Design review of a minibinder against a Neisseriaceae DUF4265 protein

A tyrosine in a proline-containing loop marks this site on a DUF4265 domain-containing protein from Neisseriaceae. Beside it, strands present aromatic and aliphatic side chains bordered by charged ones.

The target sequence, which may be one domain of the protein: MKKIFFKLTIKDGYPPVSEESIWGDKVEDNIFKIKNIPFYTKDVSFDDTVSVIEKNENLYYKKTVKSSGNSTIRVIFFSEEEIDECISHFEEMGCDYEKFSSNFISINIPITLNIEIVLNYLEYLSSKEIADYEYGKISQ

The starting design, a helical minibinder of 67 residues: SRRAELAAQFEAYEREAEERGEFPLFQKLMDPDKRAEASEEQLQLQGNYQLLYLAMKRQQELEEAEQ

Folding the sequences together gives this model.
Amino acid sequence: MKKIFFKLTIKDGYPPVSEESIWGDKVEDNIFKIKNIPFYTKDVSFDDTVSVIEKNENLYYKKTVKSSGNSTIRVIFFSEEEIDECISHFEEMGCDYEKFSSNFISINIPITLNIEIVLNYLEYLSSKEIADYEYGKISQ
Amino acid sequence: SRRAELAAQFEAYEREAEERGEFPLFQKLMDPDKRAEASEEQLQLQGNYQLLYLAMKRQQELEEAEQ
Repeated sequence: MKKIFFKLTIKDGYPPVSEESIWGDKVEDNIFKIKNIPFYTKDVSFDDTVSVIEKNENLYYKKTVKSSGNSTIRVIFFSEEEIDECISHFEEMGCDYEKFSSNFISINIPITLNIEIVLNYLEYLSSKEIADYEYGKISQ
Repeated sequence: SRRAELAAQFEAYEREAEERGEFPLFQKLMDPDKRAEASEEQLQLQGNYQLLYLAMKRQQELEEAEQ
């Protein structure tokens, strides 16, 4: 695998970072499949196929050449006691996830899972002040 | 509310993060190799930033919707 670098658009000091790198698996020359669930970029989701430009031995995102149809949502937990149960529920729905930290995760919503089911659950969590969420790339 | 309490803390936390030099750490952690080597404490600093930012942002949206 190789790292692919994504520039981030900063508005009003957010996100607190200017760049994110993500593992990609080579498909052919300058064409990679995304193999992480992103934490900040809105350009790609897991299993998207992308083209890249090489600069100074680094690979930079150029464009998505084939969308997987997967969507990405970042989830922030306010309540530590409920984190494990919430993650189990995402997995039971059919989502995959990656942890940044105990209270900050990103979830992948596969094309085969109706995103409204996931959004209804996320709105419930938000209404109970258990968690909030932020959209990544939304393909549905 | 819990969200309102966290939102009120965000500006002080942001100033403290800058004074402690945490923003260069946040950028470093955006590399999966560096993130894999990071301590739970380091990862949690960025997670806490995200928590407070989103609490502040969501509280602002709720207050604007009530107007």

All structures and effects on binding are computed rather than measured, and may be mistaken. Each trial makes substitutions in the template, meaning the best binder so far.

Trial 1 makes Phe26Tyr/Gln27His/Asp33Glu/Leu54Ala. Phe26 rests on target Pro16, Gln27 hydrogen-bonds to target Ser18 and Glu19, Asp33 pairs with target Lys3, and Leu54 covers target Ile76, Asp132 and Tyr133. The set is predicted to be very damaging. No reliable binding arrangement emerges, perhaps because alanine leaves a hollow and histidine cannot reproduce glutamine's hydrogen bonds.

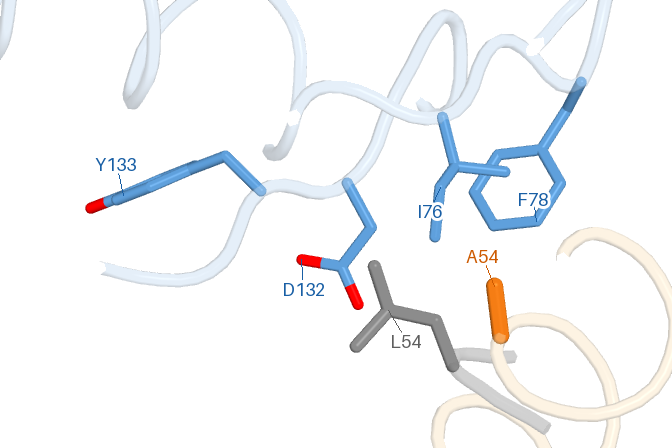
Leu54Ala, with the old side chain gray, the new one orange, and target Ile76, Phe78, Asp132 and Tyr133 blue. Throughout, dashed lines are the polar contacts of just the one model drawn; the description keeps to bonds found in a majority of the models.

Trial 2 tests Met30Ala in the second helix, where methionine touches target Val17, Glu20 and Tyr40. The variant is predicted to bind more tightly and becomes the template. Ala30 retains the contact with target Val17 and its backbone hydrogen bonds to target Ser21, while Arg3 gains contact with target Phe78. A small side chain may let the backbones pair more comfortably.

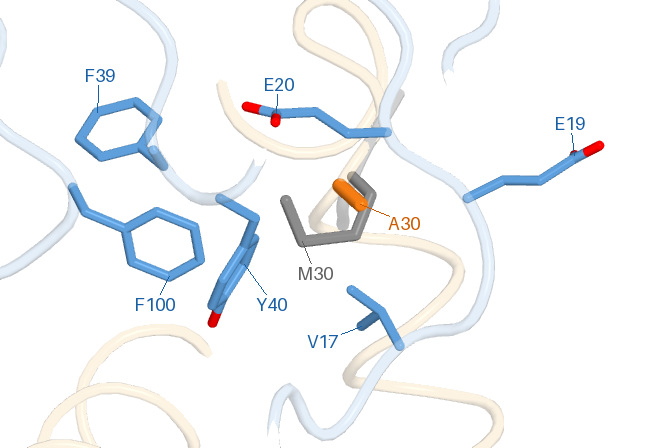
Met30Ala beside target Val17, Glu20 and Tyr40.

Trial 3 combines Ser1Glu/Phe10Asn/Asp31Glu/Leu54Ile. Ser1 hydrogen-bonds to target Glu129, Phe10 grazes target Asp12, Asp31 pairs with target Lys3, and Leu54 lies against target Ile76. The calculation strongly disfavors the combination and cannot place it with confidence. Glu1 may repel target Glu129, and isoleucine's early branch may fit poorly.

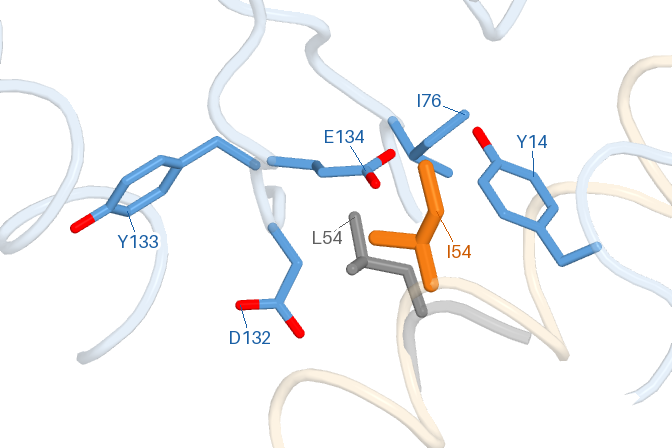
Leu54Ile among target Ile76, Asp132, Tyr133 and Glu134.

Trial 4 introduces Arg3Leu/Tyr49Asp/Ala55Val/Arg58Lys. Arg3 forms salt bridges with target Glu129 and Asp132, and Arg58 with target Glu123; Tyr49 leans on target Pro16, and Ala55 skims target Asp132. Much weaker binding is predicted, with no dependable pose. Leucine cannot complement the acidic patch, and aspartate offers proline no ring to stack against, so both may contribute.

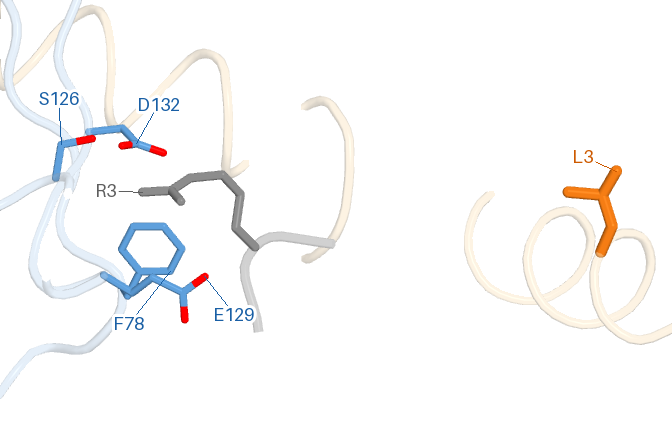
Arg3Leu, overlaid on the template's pose, near target Phe78, Ser126, Glu129 and Asp132.

Trial 5 makes Arg35Trp/Glu40Asp/Gln44Glu/Ala55Arg. Arg35 lies against target Phe39 and Phe100, Glu40 and Gln44 hydrogen-bond to target Ser102 and Asn103 respectively, and Ala55 is near target Asp132. This variant is heavily disfavored by the calculation. Its placement is uncertain, but tryptophan and arginine may demand more room than is available.

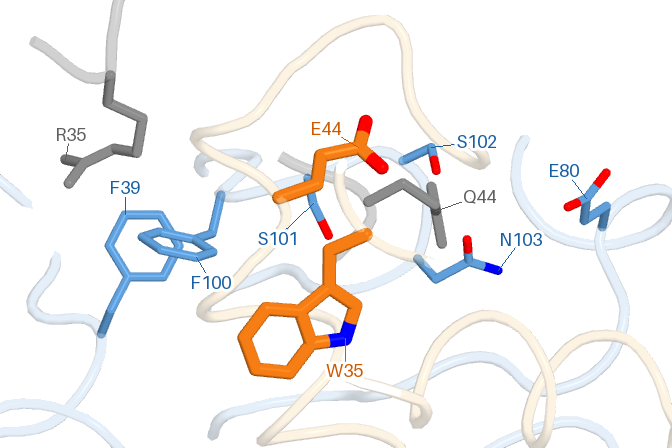
Gln44Glu and Arg35Trp with target Phe39, Phe100, Ser102 and Asn103.

Trial 6 tests Leu6Ile/Ala30Glu/Gln44Leu/Leu51Asn. Both leucines touch target Phe78, with Leu51 also reaching target Ile76; Ala30 meets target Val17, and Gln44 bonds to target Asn103. The predicted damage is severe, and no convincing complex forms. Asparagine would bring polarity to a hydrophobic patch, while Glu30 could repel target Glu19 and Glu20.

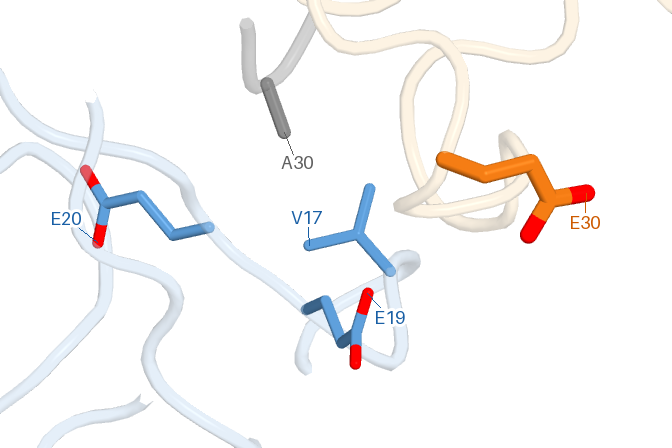
Ala30Glu, overlaid on the template's pose, beside target Val17, Glu19 and Glu20.

Trial 7 combines Ser1Ala/Phe23Leu/Leu29Ser/Gln44Asn. Ser1 and Gln44 hydrogen-bond to target Glu129 and Asn103 respectively, Phe23 sits on target Pro16, and Leu29 brushes target Phe100. The variant is predicted to bind far more weakly. Ser29 touches target Phe100 and Asn44 switches to target Ser102, but Ala1 and Leu23 disengage. Losing the hydroxyl bond and the ring against proline may outweigh those gains.

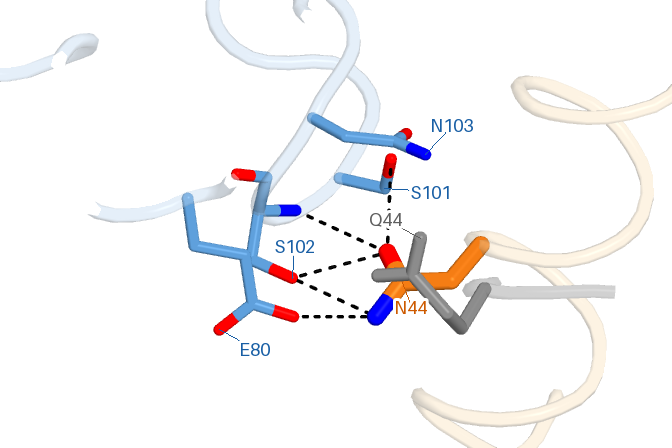
Gln44Asn near target Ser101, Ser102 and Asn103.

Trial 8 makes Lys57Arg in the fourth helix, where lysine has no lasting target contact. The substitution is predicted to be tolerated, without clear benefit, and the template stays. Arg57 forms a salt bridge with target Glu134, whose value may be offset by the cost of ordering and desolvating a long, charged side chain.

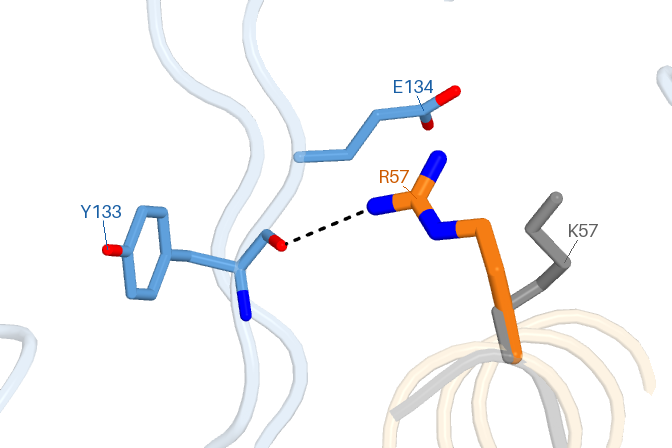
Lys57Arg beside target Tyr133 and Glu134.

Trial 9 introduces Asp31Glu/Leu51His/Tyr53Gln/Leu54Gln. Asp31 pairs with target Lys3, both leucines cover target Ile76, and Tyr53 meets target Tyr14. The calculation strongly disfavors the set and finds no trustworthy pose. Turning this hydrophobic face of the fourth helix polar is a likely cause.

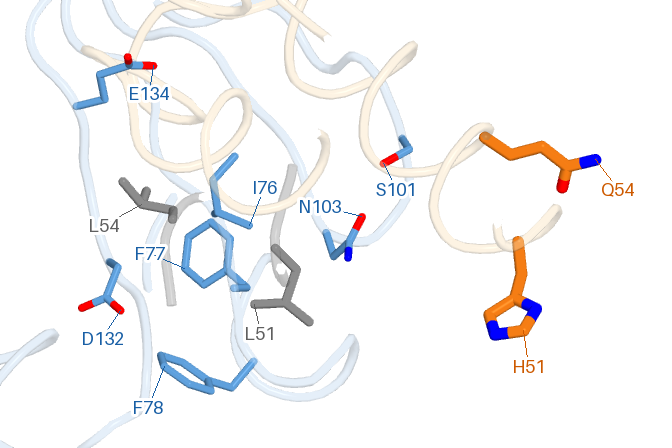
Leu51His and Leu54Gln, overlaid on the template's pose, with target Ile76, Phe78 and Asp132.

Trial 10 tests Gly47Ala, at a glycine lightly touching target Ile76, Ser101, Asn103 and Phe104. Predicted binding is essentially unchanged, so the template keeps glycine. The new methyl meets target Phe104, but Gln50 loses its hold on target Tyr40, suggesting an even trade.

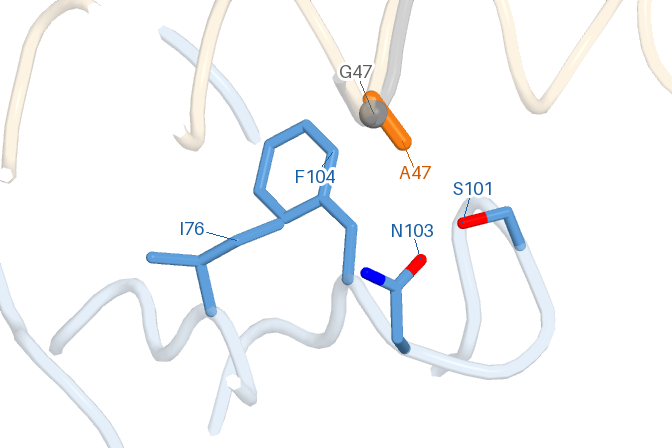
Gly47Ala among target Ile76, Ser101, Asn103 and Phe104.

Trial 11 makes Asp33Glu/Ala36Gly/Asn48Arg/Glu66Arg. Asp33 contacts target Lys3 and Trp23, Asn48 grazes target Asn103, and Ala36 and Glu66 have no steady partner on the target. Together they are predicted to be very damaging. Glu33 keeps the salt bridge to target Lys3, while Arg2 and Gln44 lose hydrogen bonds to the target. Glycine may loosen the third helix, but the contacts do not clearly explain so large a drop.

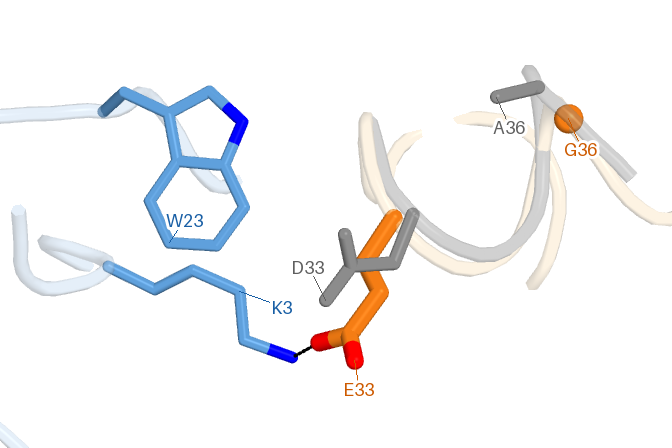
Asp33Glu and Ala36Gly with target Lys3 and Trp23.

Trial 12 combines Phe23Lys/Arg35Tyr/Asn48His/Tyr53Val. Phe23 and Tyr53 meet the target loop at Pro16 and Tyr14 respectively, Arg35 lies on target Phe39 and Phe100, and Asn48 skims target Asn103. Binding is predicted to be much weaker, and the pose is unresolved. Removing aromatic rings from that loop's surroundings may leave it poorly gripped.

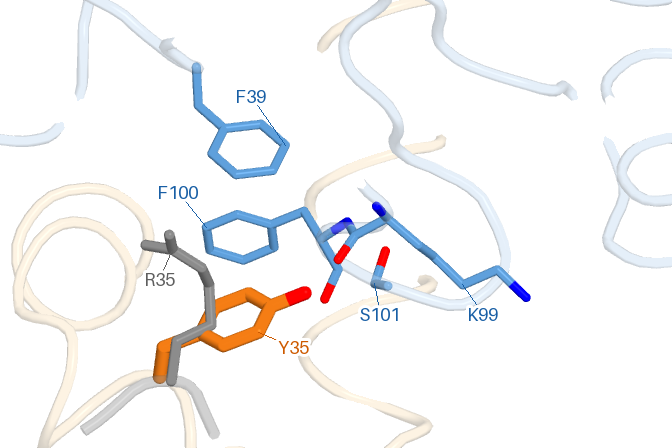
Arg35Tyr, overlaid on the template's pose, near target Phe39 and Phe100.

Trial 13 tests Arg2Met/Asp31Thr/Asp33Ile/Gln50Phe. Arg2 bonds to the backbone of target Phe78, both aspartates pair with target Lys3, and Gln50 hydrogen-bonds to target Tyr14 and Tyr40. The calculation sharply disfavors this variant, leaving its placement in doubt. The new side chains cannot supply the same salt bridges and hydrogen bonds, which plausibly explains the loss.

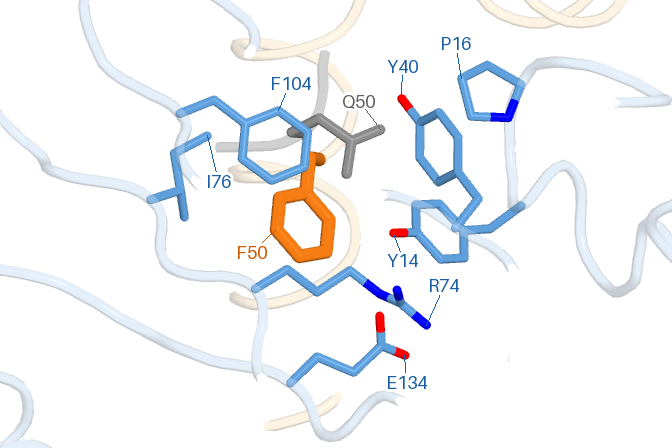
Gln50Phe among target Tyr14, Tyr40, Ile76 and Phe104.

Trial 14 introduces Arg35Leu/Glu40Asp/Gly47Lys/Gln50Glu. Arg35 touches target Phe39 and Phe100, Glu40 bonds to target Ser102, Gly47 faces target Phe104, and Gln50 bonds to target Tyr14 and Tyr40. The set is predicted to be highly damaging. No credible pose remains, possibly because positions 47 and 50 now push charges into a confined, largely aromatic space.

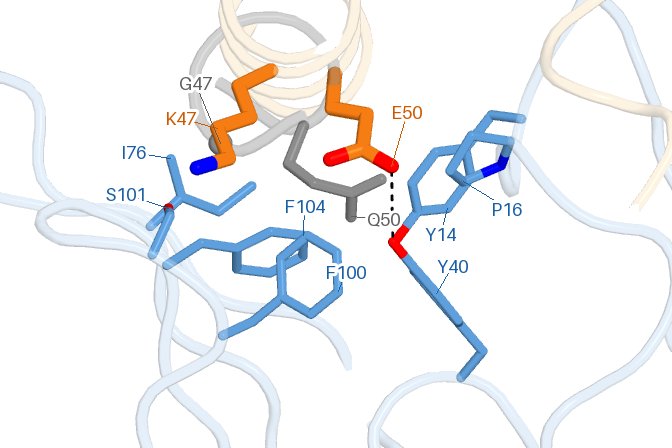
Gln50Glu and Gly47Lys with target Tyr14, Tyr40, Phe100 and Phe104.

Trial 15 makes Glu14Arg/Gln46Pro/Gly47Ala/Lys57Arg. The binder's Glu14 brushes target Asp12 and Gly13, Gln46 bonds to target Tyr40 and touches target Phe100, Gly47 faces target Phe104, and Lys57 has no steady target partner. The combination is predicted to be advantageous and becomes the template.

Pro46 keeps contact with target Phe100 and Ala47 meets target Phe104, although positions 46 and 50 both lose their bonds to target Tyr40. Arg57 pairs with target Glu134 and bonds to the backbone of target Tyr133, while Arg14 only grazes target Gly13. Since Gly47Ala and Lys57Arg are each neutral alone, the gain presumably needs the other substitutions or their joint action. Arg14 may relieve repulsion from target Asp12, and proline may restrain the local backbone, but neither is isolated.

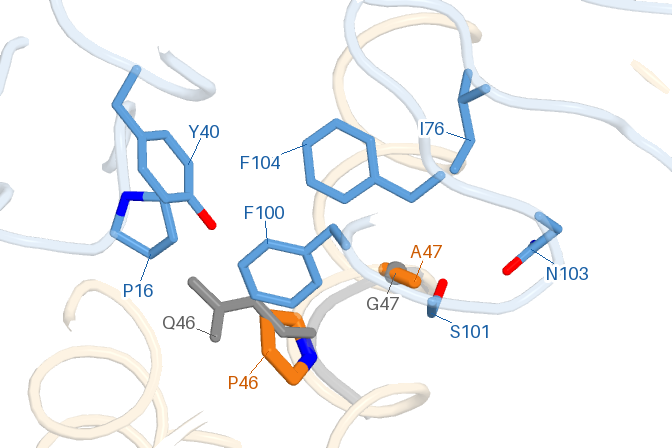
Gln46Pro and Gly47Ala near target Tyr40, Phe100 and Phe104.

Trial 16 tests Gln27Tyr. Glutamine rests on target Val17 and hydrogen-bonds to the target's Ser18 side chain and Ser18 and Glu19 backbone. This substitution alone is predicted to weaken binding greatly. Tyr27 only skims target Val17 and Ser18, and Leu6 loses contact with target Phe78. The strand edge appears to need the amide's donor and acceptor, which a bulky ring cannot mimic.

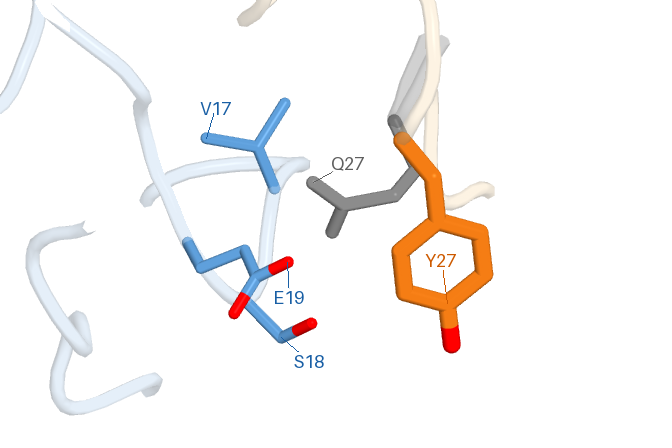
Gln27Tyr beside target Val17, Ser18 and Glu19.

Trial 17 makes Leu62Ile, late in the fourth helix and without steady target contact. The variant is predicted to bind more weakly. Ile62 also stays off the target; Ala30 gains contact with target Tyr40, but Ser1 releases target Glu129 and Arg2 releases target Phe78. Isoleucine's lower helix preference might act indirectly, though no local contact explains the result.

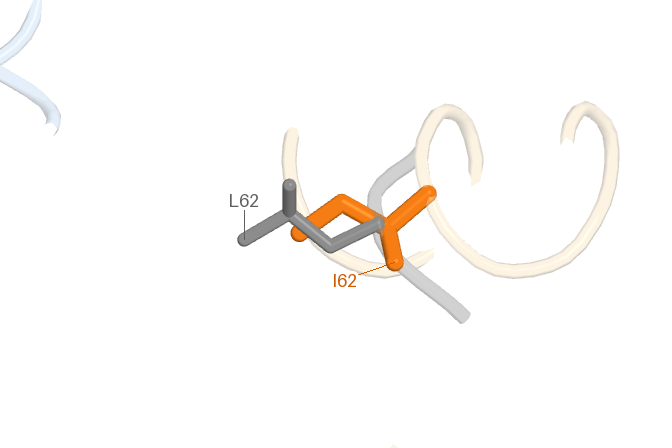
Leu62Ile, with no target residue close enough to draw.

Trial 18 introduces Phe10Tyr in the first helix, where the ring lightly touches target Asp12 and Gly13. It is predicted to be tolerated, with no clear gain, and is not carried forward. Tyr10 bonds to the backbone of target Asp12, while Tyr49 loses its packing against target Gly13. The new hydrogen bond may merely replace one to water.

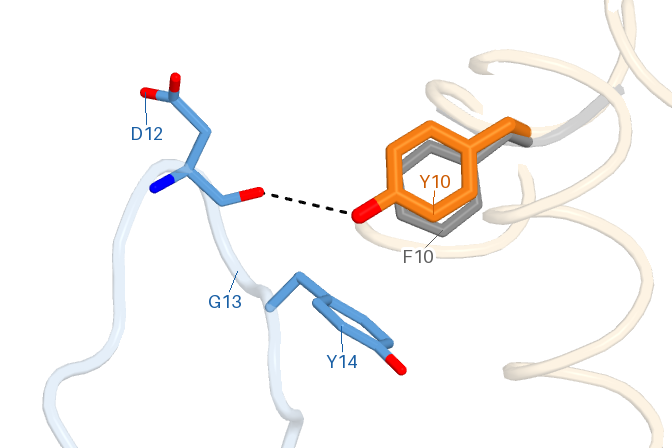
Phe10Tyr near target Asp12, Gly13 and Tyr14.

Trial 19 combines Phe23Leu/Leu43Phe/Gln50Asp/Leu54Phe. Phe23 touches target Pro16, Leu43 covers target Phe100 and Ser101, Gln50 bonds to target Tyr14, and Leu54 sits against target Ile76. The calculation strongly disfavors the result. Asp50 bonds to target Tyr14 and Tyr40, and Phe54 additionally reaches target Tyr14, Arg74 and Phe104. However, the binder shifts: Leu23 and Phe43 disengage, and Gln27 loses its bonds to target Ser18. The added bulk may win local contacts at the expense of overall fit.

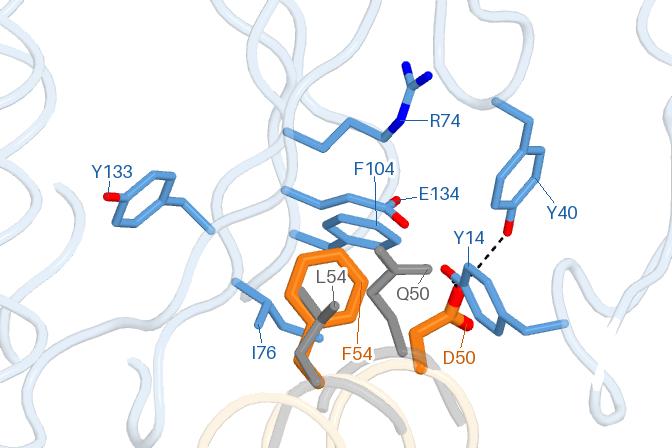
Leu54Phe and Gln50Asp among target Tyr14, Tyr40, Arg74 and Phe104.

The best design comes from trial 15, carries Glu14Arg/Met30Ala/Gln46Pro/Gly47Ala/Lys57Arg, and is predicted to bind far more tightly than the start, with a confidently modelled interface.

Its sequence: SRRAELAAQFEAYRREAEERGEFPLFQKLADPDKRAEASEEQLQLPANYQLLYLAMRRQQELEEAEQ

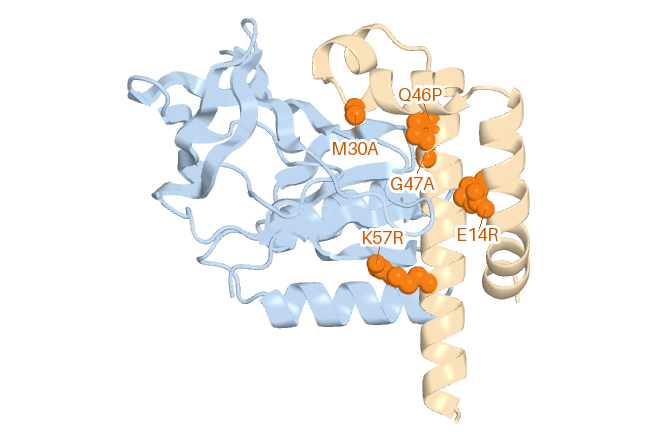
The final complex, with the target pale blue, the binder pale orange, and side chains that differ from the start as orange spheres.

The predictions favor a binder that meets the target's strand from Val17 to Ser21 with glutamine at position 27 and a small residue at 30; both preferences have support from single substitutions. They also favor leucines at 51 and 54 over target Ile76, a neutral amide at 50 beside target Tyr14, and aromatic rings at 23, 26, 49 and 53 around target Tyr14 and Pro16. The binder's Arg35, Leu43 and Pro46 cover target Phe100. At the margins, arginines at 3, 57 and 58 complement the target's acidic patch, and aspartates at 31 and 33 pair with target Lys3. These assignments rest mostly on modelled contacts and grouped substitutions, so they are less certain.

The predictions argue against tyrosine at binder position 27 and isoleucine at 62 and, more tentatively, against charges at 30, 47 or 50 and polar or reshaped side chains at 51 and 54. An extra salt bridge or hydrogen bond at the rim brings little predicted benefit by itself.